# Designing a nanobody against a fibronectin type-III domain protein

The starting design was a nanobody directed at a fibronectin type-III domain-containing protein from Nematostella vectensis.

Target: MPTASPREPVSLLPPPKPNASIAVVQNGIVLSWNMNLDSVHEQIDNYELFACQDGTEASTPSIMWKKIGVVKALPLPMACTLTQFSSGSCYKFAVRAVDTRAREGPFSDPCVITLKK

Starting nanobody: QVQLVESGGGLAKPGGSLRLSCVATGTIFGIATMGWYRQAPGKDRELVAEIFFLGGTNYADSVKGRFTISRDDAKNAVYLQMSDLKSEDTAVYYCNIRTTVASGGRIRDYDYWGQGTRVTVSS

The two are predicted to dock like this:
Amino acid sequence: MPTASPREPVSLLPPPKPNASIAVVQNGIVLSWNMNLDSVHEQIDNYELFACQDGTEASTPSIMWKKIGVVKALPLPMACTLTQFSSGSCYKFAVRAVDTRAREGPFSDPCVITLKK
Amino acid sequence: QVQLVESGGGLAKPGGSLRLSCVATGTIFGIATMGWYRQAPGKDRELVAEIFFLGGTNYADSVKGRFTISRDDAKNAVYLQMSDLKSEDTAVYYCNIRTTVASGGRIRDYDYWGQGTRVTVSS
């Protein structure tokens, strides 16, 4: 129901939470992500990818999640291929978006993968 | 507009050491694999060493045990510590950084090369 003046957002919203997933492929691991973006969101500038290497959620000593890459925003969905891991390790990955106003969105739910020999 | 700047090359004696450095200017997009390649006169460019984002490494057989690759992601830098140098290590050494990204169902490769730094090993 329209009002006397059009309703529109005063400012565009910061990035939403990405949906991330990870899969084993023949030559490595593929980390993929997508987002529900529409015209109410500010344009995305880049995605920040984080990883940690451990067998448990919070047992990593002084090393927490490490930013492993910044990916320029391109048409979604996006993916990166990851190769050459330490043997016998468990890895966790997460992604967040950064908009053109430098606002950081929430992290995706962590993706977990365990690589065995 | 990513530029890779190598340094640390020069003249060394057999058995000596050199440390090569490579620093990227600008923002590297993607998850980077960083490496060093070399090309001796009259030969094809060959991989020397590469290092993956979580620290896995790959070395040419001819340099195993003598060369060590490392990276500093805060500085977008990759290093090659060369020890026990031999005359066969004489070459131009090139820094390489590459990433691969899929977007909208298409694969996009980014492949950056330095201009090279000369290493000469002679008595």
């Amino acid at each position: 129901m329209p009002t006397a003046s059009p309703r529109e957002p005063v400012s565009l919203l910061p990035p939403p939470k990405p949906n991330a997933s990870i899969a084993v492929v023949q030559n490595g691991i593929v980390l993929s992500w997508n987002m529900n973006l529409d015209s109410v969101h500010e344009q995305i500038d880049n995605y920040e990818l984080f990883a940690c290497q451990d067998g448990t959620e919070a047992s990593t000593p002084s090393i927490m999640w490490k930013k492993i890459g910044v990916v320029k925003a391109l048409p979604l969905p996006m993916a990166c291929t990851l190769t050459q891991f330490s043997s016998g390790s468990c890895y966790k990955f997460a992604v967040r978006a950064v908009d053109t106003r430098a606002r950081e969105g929430p992290f995706s739910d962590p993706c977990v993968i365990t690589l065995k020999k | 507009q990513v530029q890779l700047v190598e340094s640390g090359g020069g003249l060394a004696k057999p058995g000596g050491s050199l440390r090569l450095s490579c620093v990227a200017t600008g923002t590297i997009f993607g998850i980077a694999t960083m490496g060093w390649y070399r090309q001796a006169p009259g030969k094809d460019r060959e991989l020397v060493a590469e290092i993956f984002f979580l620290g896995g490494t790959n070395y040419a057989d001819s340099v195993k045990g003598r060369f060590t690759i490392s990276r500093d992601d805060a500085k977008n830098a990759v290093y090659l510590q060369m020890s026990d140098l031999k005359s066969e290590d004489t070459a131009v050494y090139y820094c390489n950084i590459r990433t691969t990204v899929a977007s909208g169902g298409r694969i996009r490769d980014y492949d950056y090369w330095g201009q090279g730094t000369r290493v000469t090993v002679s008595s």

All structures and binding effects described here were computed, not measured. Residues are numbered sequentially along each chain, without an antibody numbering scheme.

In CDR1, the binder's F29 rested on target K72, while I31 filled a hydrophobic patch of target L49, I68, C80 and L82. CDR2 laid F52, F53 and L54 over the region around target Q84 and F85. CDR3 made backbone hydrogen bonds to target P75, P77 and A79, and framework D73 formed a salt bridge with target K66.

## 1. G104->V + Y110->T

This CDR3 mutant was disfavored by the calculation, which gave it no reliable pose. Binder G104 had made backbone hydrogen bonds with target P75 and P77, whereas Y110 only grazed target L74. Valine may not tolerate glycine's backbone geometry, though neither change was tested alone.

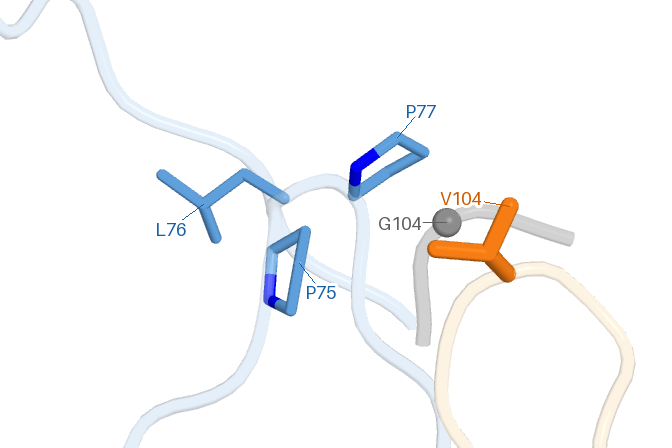
G104->V near target P75, L76 and P77, with the old side chain gray, the new one orange and target residues blue. Only one of the repeated predictions is pictured each time, with dashes for its possible hydrogen bonds; the text goes by what most predictions agree on, which may be fewer bonds.

## 2. F29->W + F52->N

The modelled interface improved greatly. In CDR1, the larger tryptophan ring reached target V70 and V71 as well as K72. In CDR2, asparagine kept phenylalanine's packing on target Q84 and added a hydrogen bond to its backbone. Either could have contributed, and both entered the running best.

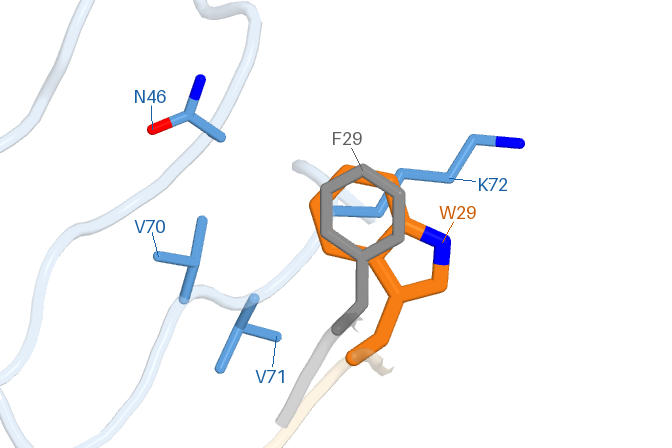
F29->W beside target V70, V71 and K72.

## 3. N52->Q

This change was predicted to be harmless, but no improvement, and was not kept. The longer amide still packed on target Q84 but lost the bond to its backbone, suggesting that this bond was dispensable.

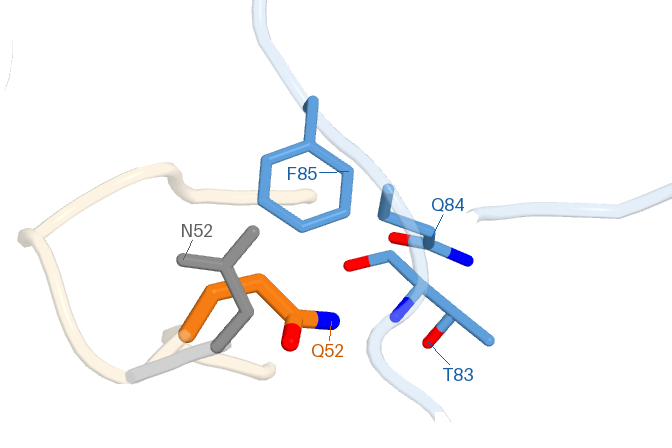
N52->Q beside target T83, Q84 and F85.

## 4. N52->D + S103->L

The calculation strongly disfavored this pair and could not place it with confidence. Aspartate put a charge where an amide had bonded to target Q84. Leucine removed a CDR3 serine that packed on target L74 and M78 and bonded to the P75 backbone. Either substitution might have been responsible.

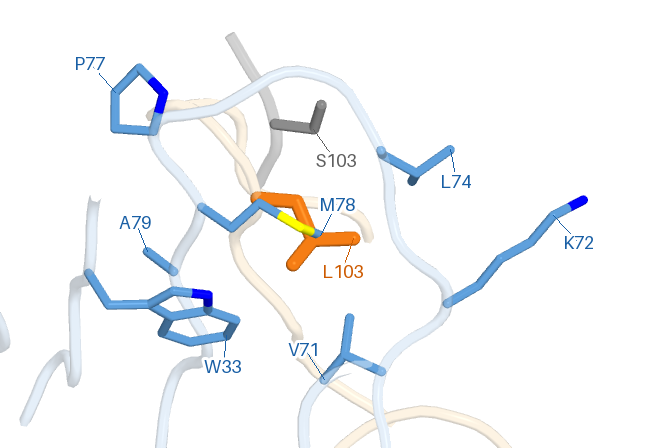
S103->L laid onto the earlier design's pose, near target L74, P77 and M78.

## 5. S103->N

The modelled interaction got weaker. Asparagine reproduced serine's contacts, but neighboring binder G104 lost its backbone bond to target P75. The larger side chain probably disturbed the loop's fit.

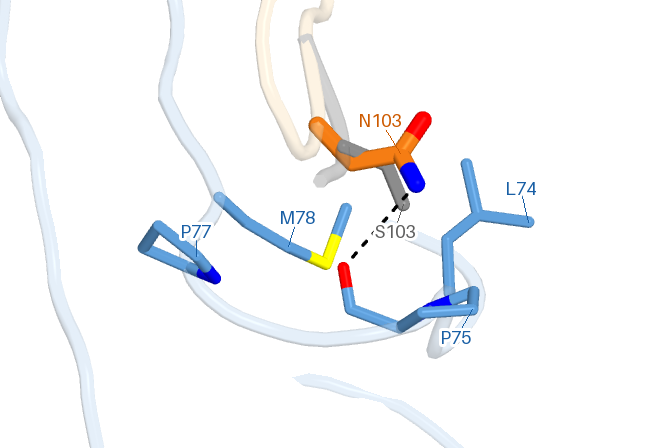
S103->N beside target L74, P75 and M78.

## 6. I31->N + S103->A

Here the modelled interface deteriorated sharply. N31 bonded to the backbone of target T81, but kept only L82 of isoleucine's hydrophobic partners. A103 still packed on the target but lacked serine's bond to P75, and binder V101 left target V71. A polar group on a greasy patch and a missing hydroxyl were both plausible costs.

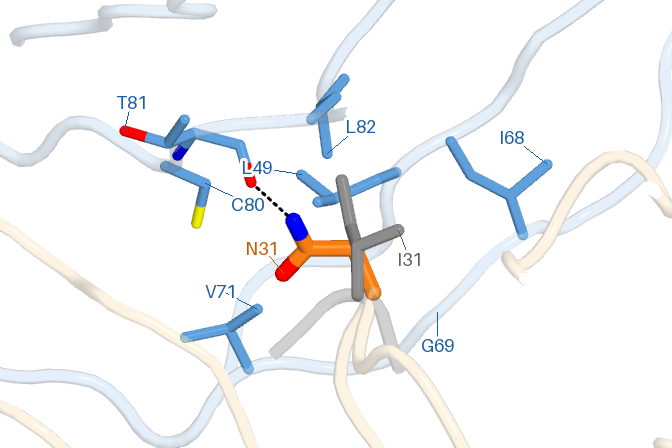
I31->N among target L49, I68, C80, T81 and L82.

## 7. N58->G

The calculation was essentially indifferent, and the running best stood. This CDR2 position only brushed target Q84 with either residue, so its side chain apparently contributed little.

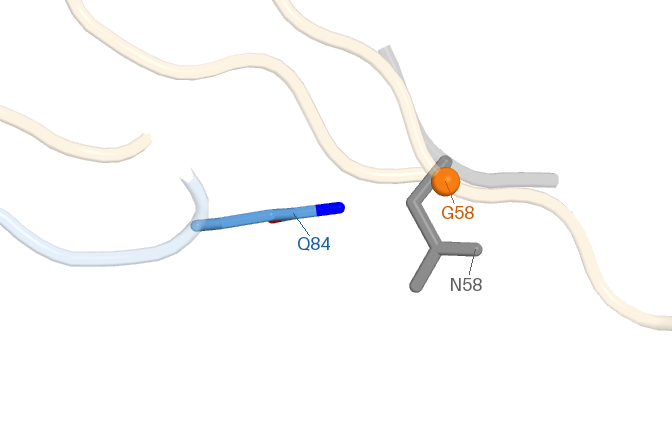
N58->G near target Q84.

## 8. I31->V + G56->Q

Together these changes were predicted to be helpful, and both were carried forward. Valine gave up target L49 but stayed on I68, C80 and L82. In CDR2, glycine had made no stable contact, whereas glutamine hydrogen-bonded to target Q84, S86 and Y91. Those bonds were a plausible source of the gain, although neither change was isolated.

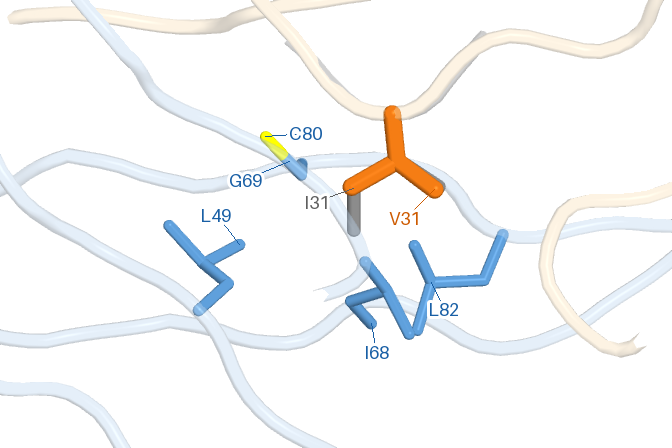
I31->V among target L49, I68, C80 and L82.

## 9. V101->L + Y110->P

The modelled interface deteriorated. Leucine added target M78 to valine's contact with V71, but binder V31 lost target C80. Position 110 made no lasting contact either way. Extra bulk or proline's backbone restriction may have shifted CDR3.

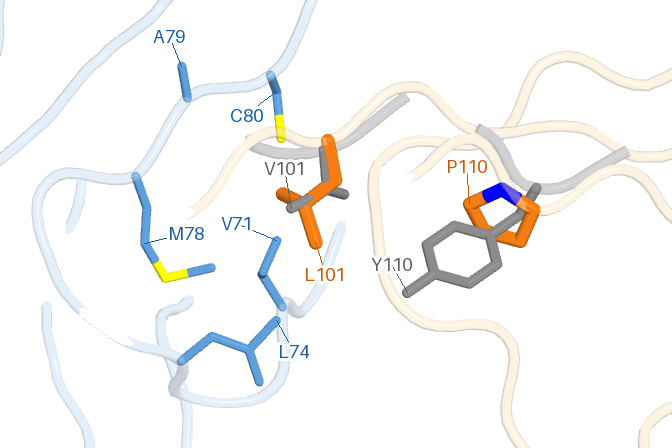
V101->L + Y110->P, with target V71, L74, M78 and C80.

## 10. I28->T + R98->K

This mutant was predicted to be very harmful. Binder position 28 only skimmed target V70 before and after, and position 98 had no persistent contact. Binder F53 lost a backbone bond to target K66, but the contacts did not explain so large an effect.

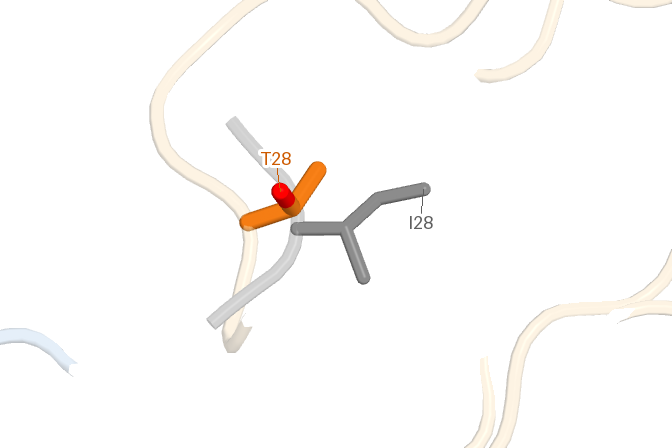
I28->T, with no target residue close enough to be drawn.

## 11. F53->P

The modelled interaction got stronger, and proline joined the running best. It kept the backbone bond to target K66 and the packing on I68, while giving up phenylalanine's contacts with L82, F85 and F93. Binder L54 gained packing on target K66 and I68, although hydrogen bonds from binder N52 to target T83 and binder Q56 to target S86 were lost. Proline may have shaped CDR2 so that its neighbor fitted better.

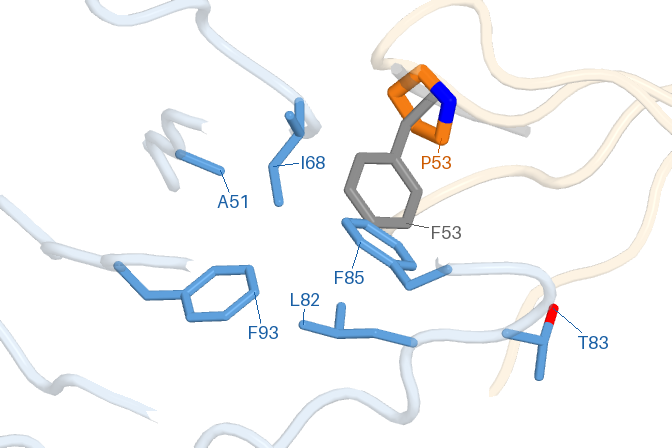
F53->P beside target I68, L82, F85 and F93.

## 12. V31->L + Q56->L

The modelled interface was about as good as before, and neither change was kept. L31 added target L49 and T81 to valine's contacts. L56 exchanged glutamine's hydrogen bonds with target Q53, S86 and Y91 for packing on F85 and S87. Added packing may have offset the lost bonds.

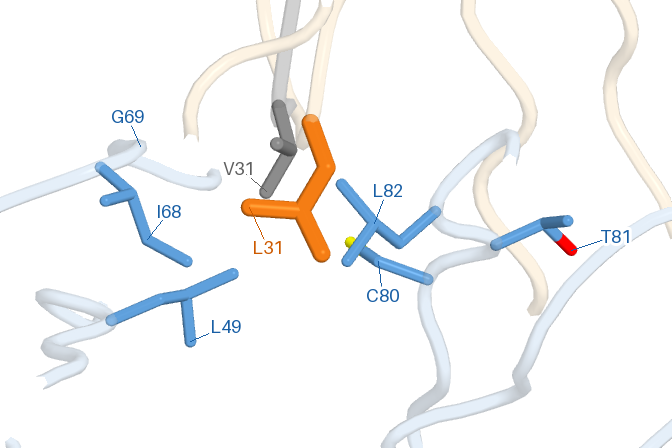
V31->L among target L49, I68, C80, T81 and L82.

## 13. L54->V + T100->S

The calculation disfavored these two smaller side chains. Binder L54 had covered target K66, I68, F85 and Y91, but valine reached only F85. In CDR3, serine retained threonine's backbone bond with target T81 but lost the packing there. Both losses could have mattered.

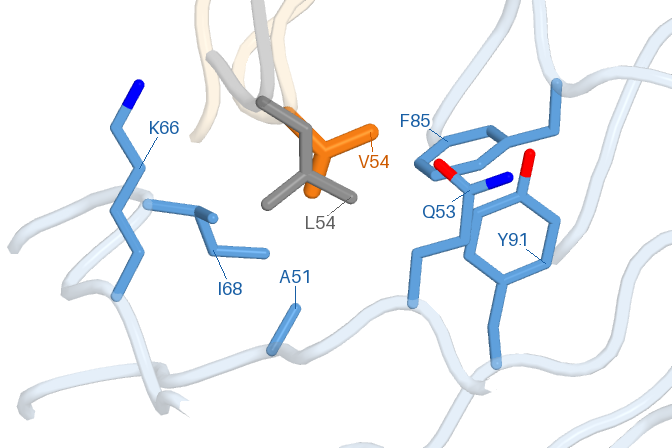
L54->V near target K66, I68, F85 and Y91.

## 14. S103->M

Methionine was predicted to be harmful. It packed only on target L74, losing serine's contact with M78 and its bond to the P75 backbone. Taken with the earlier replacements, this suggested a site suited to a small hydrogen-bond donor.

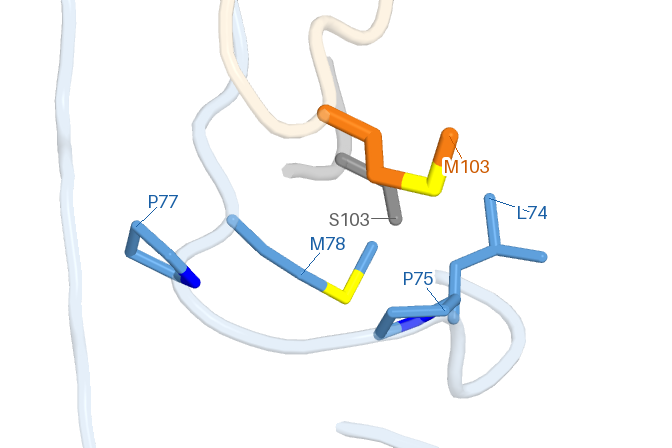
S103->M beside target L74, P75 and M78.

## 15. T33->S + P53->M

With this pair, the modelled interaction weakened. In CDR1, serine lost threonine's hydrogen bond to target T83. Methionine matched proline's contacts with target K66 and I68 but lacked its rigidity. The lost bond, a looser CDR2 or both might explain the result.

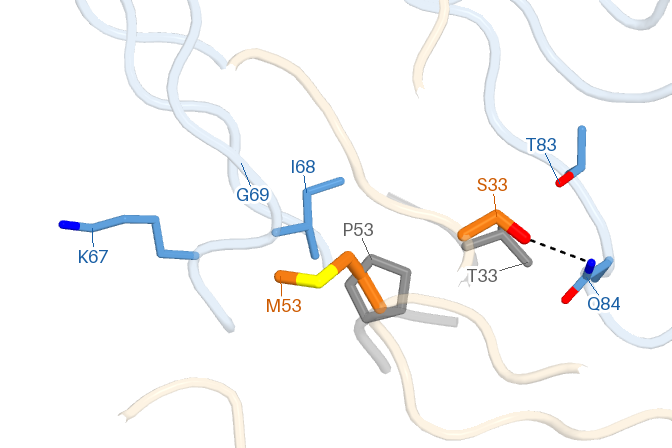
P53->M + T33->S, with target I68, T83 and Q84.

## 16. N52->P + L54->I

This mutant was disfavored by the calculation. Proline packed on target Q84 without asparagine's hydrogen bond. Isoleucine moved off target K66 and F85 onto A51, C52 and Q53. Binder Q56 gained bonds to target Q84, but T33, E50 and Q56 lost bonds to target T83, Q84 and Q53, respectively. CDR2 appeared to have shifted at the expense of its polar network.

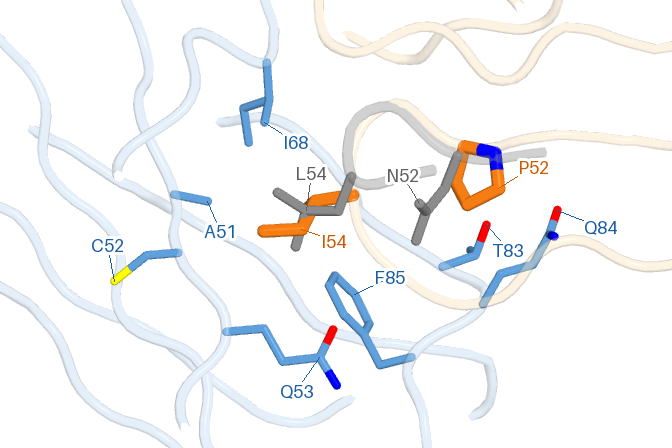
L54->I + N52->P, with target A51, Q53, I68 and Q84.

## What this target wants from a binder

The best design was mutant 11, carrying F29->W + I31->V + F52->N + F53->P + G56->Q. Its predicted interface was confident and far better than that of the start.

Final nanobody: QVQLVESGGGLAKPGGSLRLSCVATGTIWGVATMGWYRQAPGKDRELVAEINPLGQTNYADSVKGRFTISRDDAKNAVYLQMSDLKSEDTAVYYCNIRTTVASGGRIRDYDYWGQGTRVTVSS

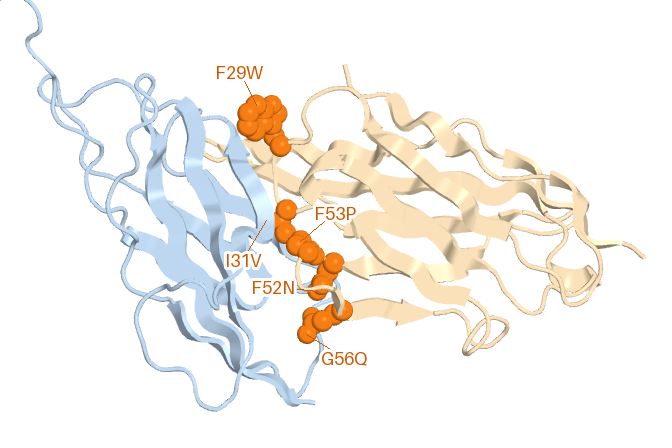
The final complex, with the target pale blue, the binder pale orange and side chains that differ from the start as orange spheres.

In CDR1, the predictions favored a large aromatic at 29 over target V70 to K72, an aliphatic residue at 31 against target I68, C80 and L82, and threonine at 33 bonding to target T83. In CDR2, they favored a neutral amide at 52 near target Q84, proline at 53, and leucine at 54 spanning target K66, I68, F85 and Y91. Glutamine suited position 56, although leucine did comparably alongside L31.

In CDR3, the calculations favored keeping the backbone bonds from T100, A102 and G104 to the target's P75 to T81 stretch, with a small serine at 103. They disfavored larger residues at 103 and, in paired changes only, a polar residue at 31, a charge at 52, branched valine or isoleucine at 54, and valine at 104. Even binder I28 and R98, with little direct contact, were costly to replace together in the model.